# Designing a nanobody against the J domain of human DnaJ homolog subfamily A member 3

The starting design is a nanobody that lies across the helices of its target, the J domain of human mitochondrial DnaJ homolog subfamily A member 3. Its complementarity-determining regions (CDRs) cover the helical surface, while its framework holds an adjoining loop. Every structure and outcome here is computed from models of the complex rather than measured.

Target sequence: DYYQILGVPRNASQKEIKKAYYQLAKKYHPDTNKDDPKAKEKFSQLAEAYEVLSDEVKRKQYDAYG

Starting nanobody: ELQLVESGGGLVQAGGSLTVSCAASGFTISYNNMGWSRQAPGKERELVAMILRHDVTGYADTVEGRFTISRDNAKNTLYLQMNSLKPEDTAMYYCVAGILYRDGSRYDVDFYWGQGTQVTVSG

Predicted starting complex, target first:
Amino acid sequence: DYYQILGVPRNASQKEIKKAYYQLAKKYHPDTNKDDPKAKEKFSQLAEAYEVLSDEVKRKQYDAYG
Amino acid sequence: ELQLVESGGGLVQAGGSLTVSCAASGFTISYNNMGWSRQAPGKERELVAMILRHDVTGYADTVEGRFTISRDNAKNTLYLQMNSLKPEDTAMYYCVAGILYRDGSRYDVDFYWGQGTQVTVSG
Repeated sequence: DYYQILGVPRNASQKEIKKAYYQLAKKYHPDTNKDDPKAKEKFSQLAEAYEVLSDEVKRKQYDAYG
Repeated sequence: ELQLVESGGGLVQAGGSLTVSCAASGFTISYNNMGWSRQAPGKERELVAMILRHDVTGYADTVEGRFTISRDNAKNTLYLQMNSLKPEDTAMYYCVAGILYRDGSRYDVDFYWGQGTQVTVSG
């Protein structure tokens, strides 16, 4: 669930989605998180969630079909 | 071929200012996650600033309020404006790119670093 990946509610504004993305992207950046072998995978998951939820057309499609 | 070329480093007095640049080629910086990291002697490389899609920016606590990351999409160039510099800011500064690409039905991100530009703060 992309909302769970970003840690935001389903009614989150675009501003809230951007803020969540930036905070988590900083946390899982390889120059911040050197010891977590899953950091790159987590960063990739965040990027995917943001690609969908930051675009209102893609977001509406995701909310409808999941 | 992907390249990141940093420039603009040098010697500066404490309290001074300096701008470092990163010329990118082989990809478009506005579509990707960009950042600046630094490595001081005897320390691990650390992220100091990042700029994400839609110009969402973030900073390490140690530089917030003093450093500003920006990009010029027409020149495909990333900048770091460093103000109120301190001796502890002395480090090799690296441009870092998180390149977003599609791998089958999913997205993935690969990270690339430039060669770095040395910033030395005296006094």

Numbering is sequential along each chain, not by an antibody scheme. The binder's framework residues S37, R45, L47 and W113 surround target D31. In CDR2, M50 and L52 cover target Y21, Y22, A25 and K26. N33 in CDR1 joins V109 and F111 in CDR3 against target F43, and binder D108 and D110 form salt bridges with target K40. Each step alters the incumbent, the best design so far.

1. What happens with L52I + T57M in CDR2, together with V96Y in CDR3? The variant ties in silico, and the starting design stays. Binder I52 keeps target Y21 but trades Y22 and A25 for Y50. M57 reaches target K18, Y21, Y22 and Y50, where threonine only grazes Y22, and binder Y96 rests on target H29 as valine does. Wider contact at one position need not improve the whole.

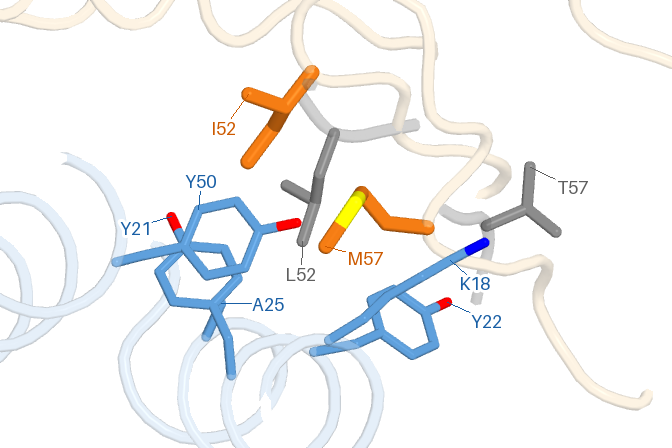
L52I + T57M beside target K18, Y21, Y22, A25 and Y50, with old side chains gray, new ones orange and target residues blue. Throughout, dashed lines are the polar contacts of just the one model drawn; the description keeps to bonds found in a majority of the models.

2. How does CDR2 respond to M50Y + L52R? The predicted loss is large, and both substitutions are dropped. The original side chains give target Y21, Y22, A25 and K26 a nonpolar cover, which a rigid ring or a charge could plausibly disrupt. The variant cannot be placed reliably on the target, so its contacts offer no test of that idea.

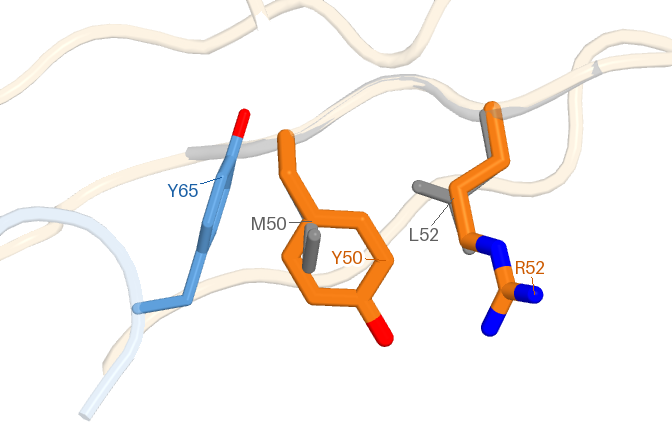
M50Y + L52R with target Y65, the old binder superimposed on the new pose.

3. What comes of H54Q + L100R + D108E, spanning CDR2 and CDR3? A slight predicted gain makes this the incumbent. Binder Q54 loses histidine's hydrogen bond to target Y50, and R100 only brushes target E51, against which leucine packs. E108 keeps the salt bridge to target K40 but not the hydrogen bond to S44. Binder Y107 gains contact with target A47 and a hydrogen bond to E51, which may offset these losses.

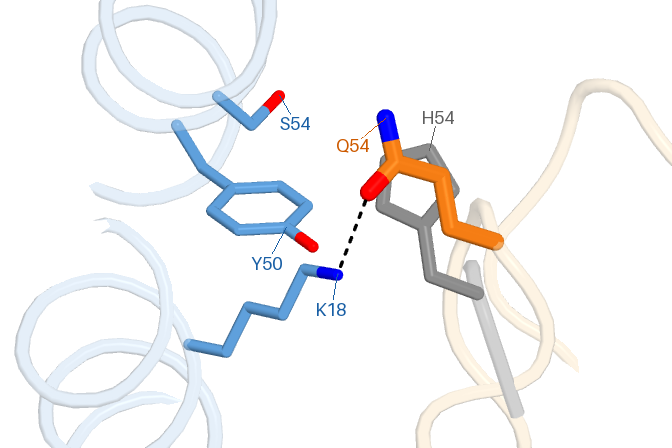
H54Q near target K18, Y50 and S54.

4. Does Y59K + R102K change the picture? The computed result is level, so neither is kept. In CDR2, K59 preserves the backbone hydrogen bond to target K26 and adds another to Y22; backbone bonding may depend little on the side chain. Position 102 in CDR3 has no lasting target contact with either residue.

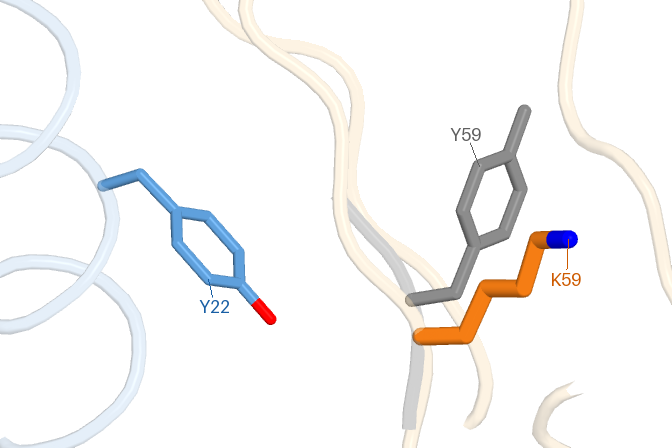
Y59K beside target Y22.

5. How does N33V + R53L + Q54R fare, across CDR1 and CDR2? It outperforms the incumbent in silico and replaces it. V33 gives up a hydrogen bond to target Y21 but stays on F43. Where binder R53 only skims target Y50 and E51, L53 settles against target Y21 and A47, with a backbone hydrogen bond to Y21. Binder R54 meets target Y50 more fully, and binder R100 gains a salt bridge to target E51. Nonpolar side chains probably suit this aromatic patch, though no single substitution can take the credit.

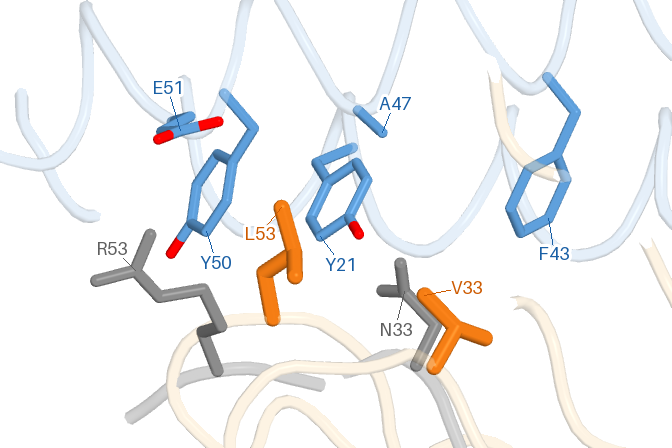
R53L + N33V among target Y21, F43, A47, Y50 and E51.

6. What does R54H + S105G do? It makes no appreciable predicted difference, and the incumbent holds. Binder H54 stays on target Y50 and adds a hydrogen bond to target S54, but neighbouring L53 loses its hold on target Y21 and A47. These effects may cancel. CDR3 position 105 has no steady contact before or after.

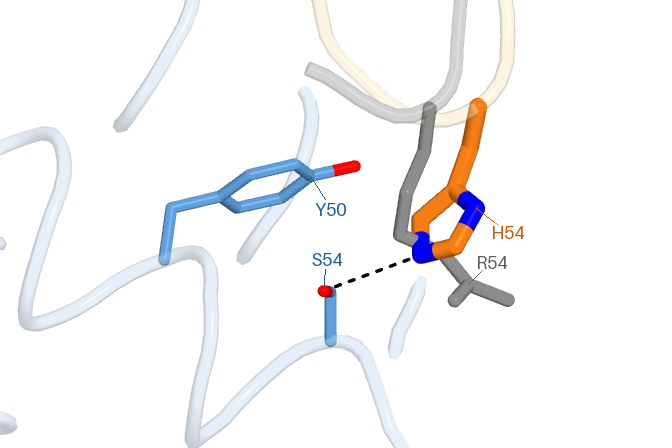
R54H with target Y50 and S54.

7. What follows from V33S + Y107R + F111V, in CDR1 and CDR3? The variant underperforms heavily in silico and is discarded. S33 still touches target F43. R107 leaves tyrosine's site on target A47, E48 and E51 for a salt bridge with E41 and contact with Q45. V111 keeps target P30 but loses H29 and F43, and the framework's hold on target D31 thins. Removing the CDR3 rings is a plausible cause, since neither replacement covers the same surface.

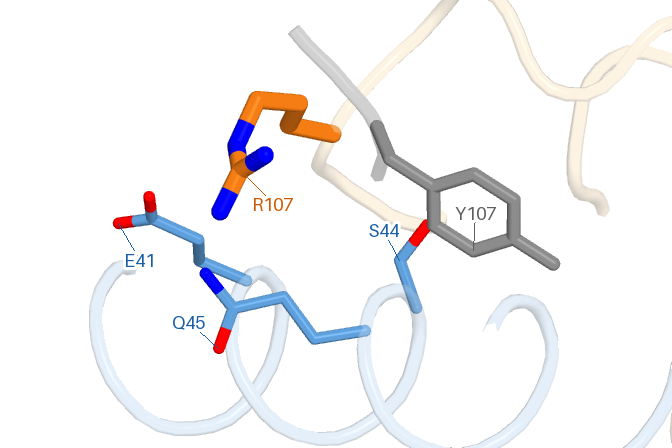
Y107R with target E41, S44 and Q45, the old binder superimposed on the new pose.

8. Where does R54K + D103S + E108S lead? To a computed draw, with nothing carried forward. Binder K54 lies on target Y50 like arginine and adds a hydrogen bond to target S54. In CDR3, position 103 stays out of contact, while 108 goes from grazing target K40 and S44 to grazing S44 alone. These acidic residues appear to contribute little here.

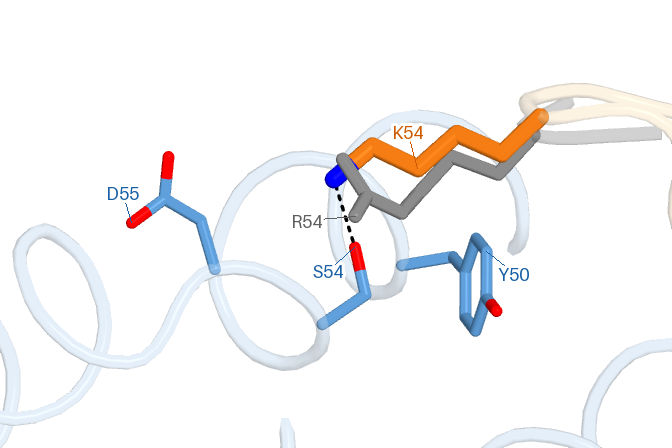
R54K near target Y50, S54 and D55.

9. What is the effect of T57I alone, in CDR2? It brings a predicted gain and becomes the incumbent. Both threonine and isoleucine merely brush target Y22, so direct contact does not explain the result. Binder R54, however, gains hydrogen bonds to target S54 and the backbone of E51, despite approaching the like charge of target K58. Isoleucine may act by adjusting how the loop sits.

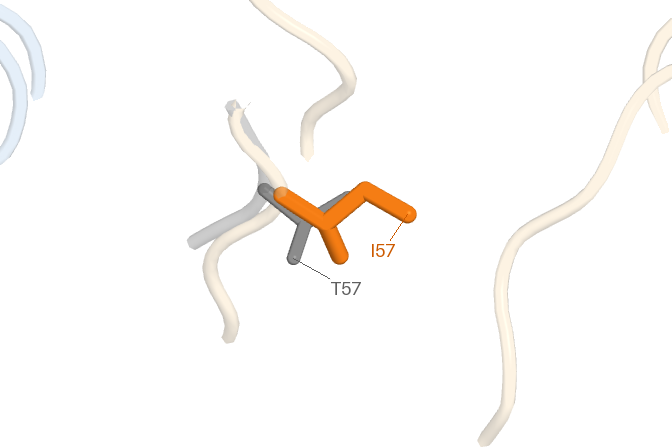
T57I, with no target residue near enough to draw.

10. And S105R, in CDR3? The prediction hardly moves, so serine stays. Arginine just reaches target E48, where serine has no steady contact. Elsewhere, binder R102 gains a salt bridge to target E51, and binder L47 loses its backbone hydrogen bond to target D31. A complementary charge at the fringe seems to add little.

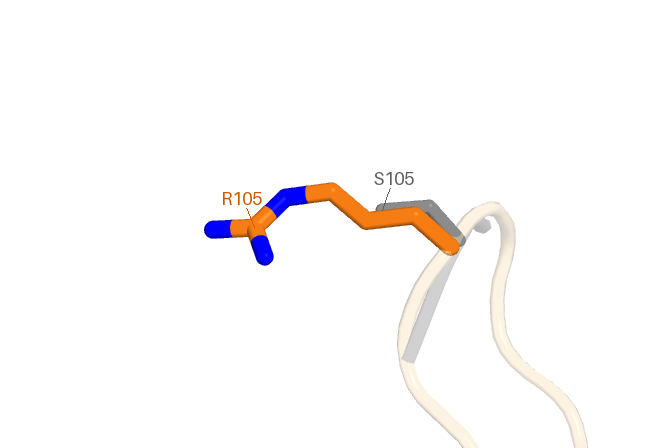
S105R, with no target residue within drawing range.

11. How does M50Y + V96N + Y107M compare, across CDR2 and CDR3? It underperforms in silico and is set aside. The new tyrosine keeps methionine's contacts with target Y22 and K26 and adds a hydrogen bond to the Y22 backbone. N96 replaces packing on target H29 with a hydrogen bond. M107 covers target A47, E48 and E51, exchanging the hydrogen bond to E51 for a backbone bond to E48. Binder L47 also slips off target D31. Polar groups must shed water to pair up, which may be why the added bonds do not pay.

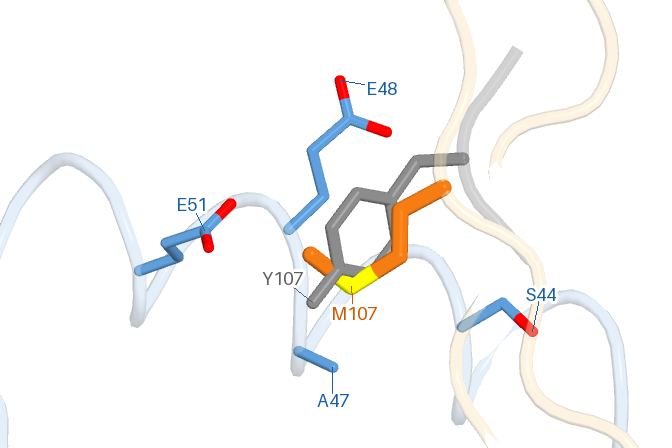
Y107M against target S44, A47, E48 and E51.

12. What about V33Q + Y107M? This pair matches the incumbent in silico without displacing it. Q33 only skims target Y21, F43 and A47, whereas valine rests against F43. M107 repeats its contacts from the previous step. Methionine therefore seems tolerable at 107, which shifts suspicion for the earlier loss toward M50Y or V96N.

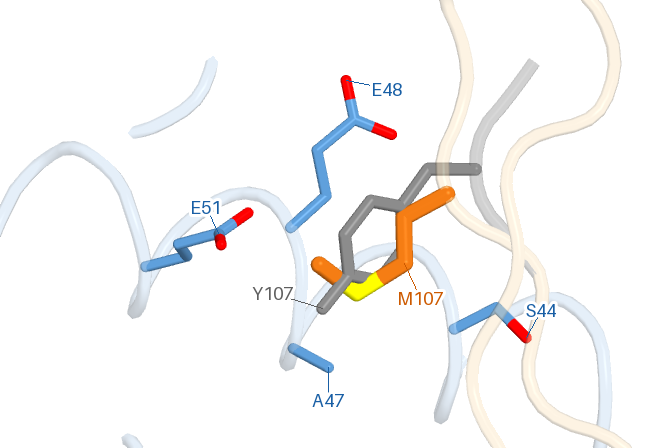
Y107M alongside target S44, A47, E48 and E51.

13. What results from V33T + L53P + E108D, one in each CDR? Predicted binding is about the same, and the incumbent remains. T33, shaped like valine, stays on target F43. P53 gives up leucine's contacts with target Y21 and A47 and makes a backbone hydrogen bond to Y50. D108 forms a salt bridge with target K40, where glutamate only grazes S44, and this may compensate.

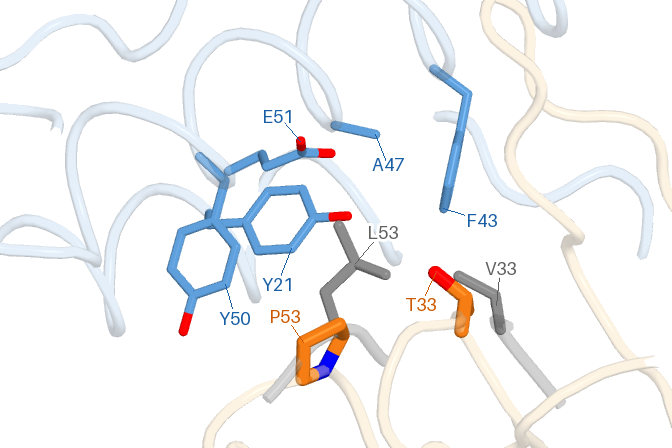
L53P + V33T among target Y21, F43, A47, Y50 and E51.

14. How does CDR3 take R100H? The outcome is a predicted loss, so arginine is retained. Its salt bridge to target E51 disappears, and histidine scarcely reaches target A47. Binder Y107 also loses its hydrogen bond to target E51, although binder R54 picks up a salt bridge there. Histidine seems to supply neither a charge pair nor useful packing.

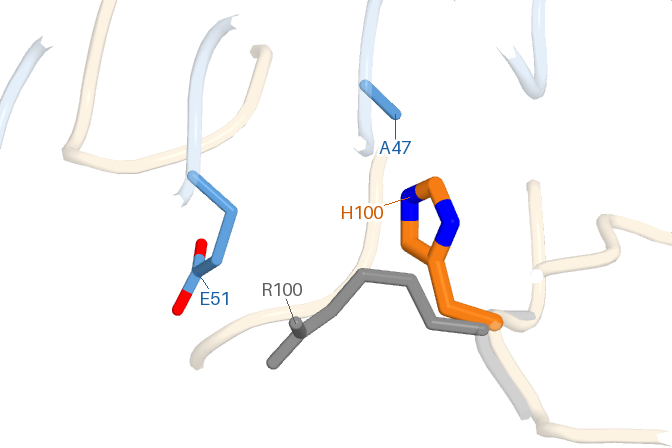
R100H near target A47 and E51.

15. What does L53M + R54V + V109R bring, in CDR2 and CDR3? It underperforms in silico and is not kept. M53 preserves the backbone bond to target Y21, but its packing moves from Y21 and A47 to E51. V54 stays on target Y50 without arginine's hydrogen bonds to E51 and S54. R109 holds target F43 but releases S44. Lost hydrogen bonds and a charge beside a nonpolar ring could each contribute.

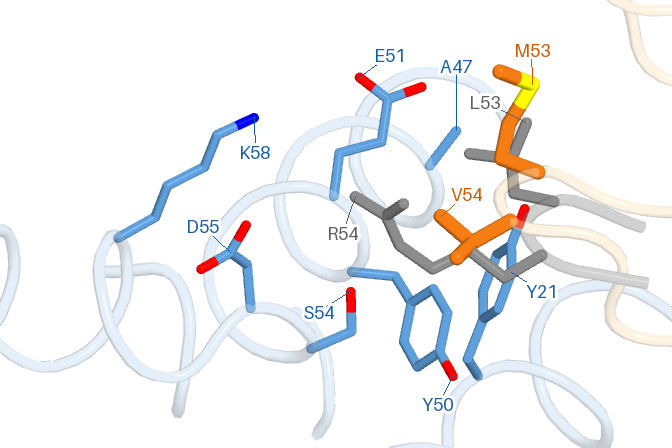
L53M + R54V with target Y21, A47, Y50, E51, S54, D55 and K58.

16. What if R54H + R100L restores two starting residues? The variant narrowly outperforms the incumbent in silico and takes over. Binder H54 keeps target Y50 and hydrogen bonds to E51, losing the bond to target S54 but avoiding the like charge of target K58. L100 trades the salt bridge with target E51 for packing on A47. That salt bridge thus appears dispensable when other contacts replace it.

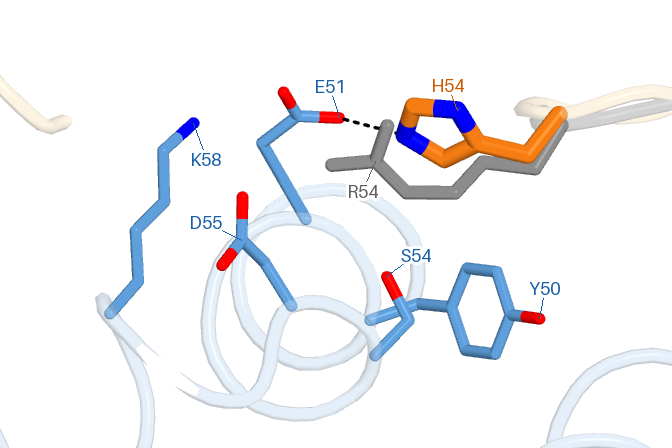
R54H beside target Y50, E51, S54, D55 and K58.

17. How does L52A + L53I + D110E turn out? A large predicted loss rules it out. In CDR2, A52 hardly reaches target Y21, where leucine spans Y21, Y22 and A25. I53 leaves target Y21 and A47 for Y50. In CDR3, E110 preserves the salt bridge to target K40, so uncovering the patch around target Y21 is the likelier cause.

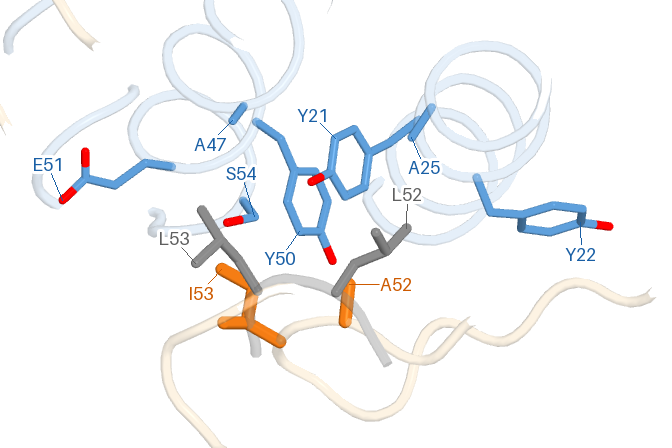
L53I + L52A among target Y21, Y22, A25, A47, Y50, E51 and S54.

18. What is the verdict on H54M + R106K + V109W, in CDR2 and CDR3? It underperforms by a wide margin in silico, and the incumbent stands. M54 touches target Y50 and E51 without histidine's hydrogen bond, and K106 loses a faint contact with target E48. W109 keeps target F43 and S44, adds A47, and swaps packing on K40 for a backbone bond. Meanwhile binder L53 loses target Y21 and A47, suggesting that the bulky tryptophan crowds it out.

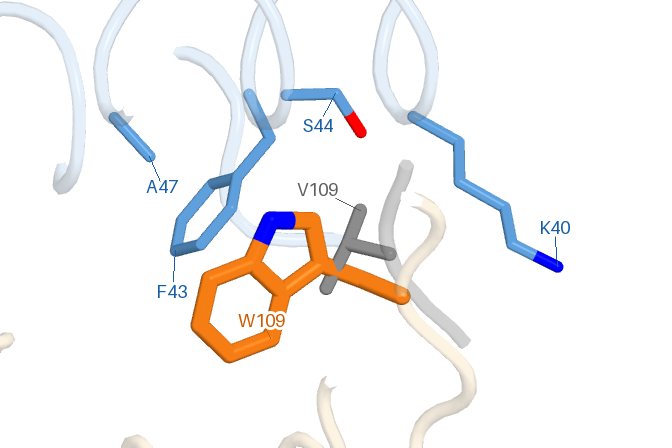
V109W against target K40, F43, S44 and A47.

19. Does D55G + D103S matter? The modelled outcome is essentially unchanged, and neither is adopted. These CDR2 and CDR3 positions have no steady target contact before or after. Binder L100 and V109 lose contact with target A47 and F43 respectively, at no evident cost.

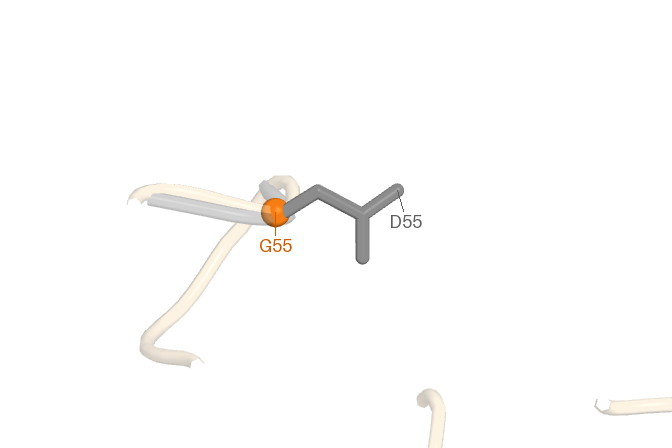
D55G, with no target residue close enough to show.

The best design is the incumbent from step 16, which far outperforms the start in silico and has a confidently predicted interface. It carries N33V + R53L + T57I + D108E, with positions 54 and 100 back at their starting residues.

Final nanobody: ELQLVESGGGLVQAGGSLTVSCAASGFTISYNVMGWSRQAPGKERELVAMILLHDVIGYADTVEGRFTISRDNAKNTLYLQMNSLKPEDTAMYYCVAGILYRDGSRYEVDFYWGQGTQVTVSG

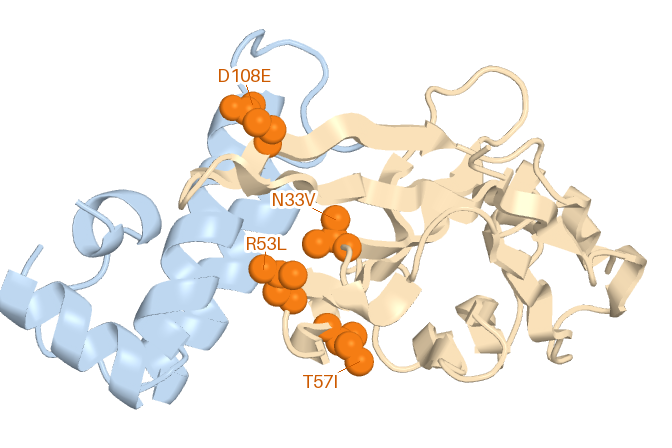
The final complex, with the target pale blue, the binder pale orange and side chains that differ from the start as orange spheres.

What does this target want from a binder? The predictions favor medium-sized nonpolar side chains over its helices: binder M50, L52 and L53 across target Y21, Y22, A25, K26 and A47, and binder V33, V109 and F111 around target F43. They also favor I57, the only substitution to give a predicted gain by itself, perhaps indirectly. Tyrosine suits binder position 107, with methionine apparently tolerated, and position 100 accepts leucine for packing or arginine for a salt bridge.

Around this core, the favored designs keep binder S37, R45, L47 and W113 about target D31, an acid at binder 110 facing target K40, and a residue at binder 54 that can both lie on target Y50 and form hydrogen bonds. Changes at binder 55, 102, 103 and 105 appear to matter little.

The predictions disfavor histidine at binder 100. Less certainly, because these substitutions come in combinations, they disfavor tyrosine at 50, alanine or arginine at 52, arginine at 107, arginine or tryptophan at 109, and valine at 111.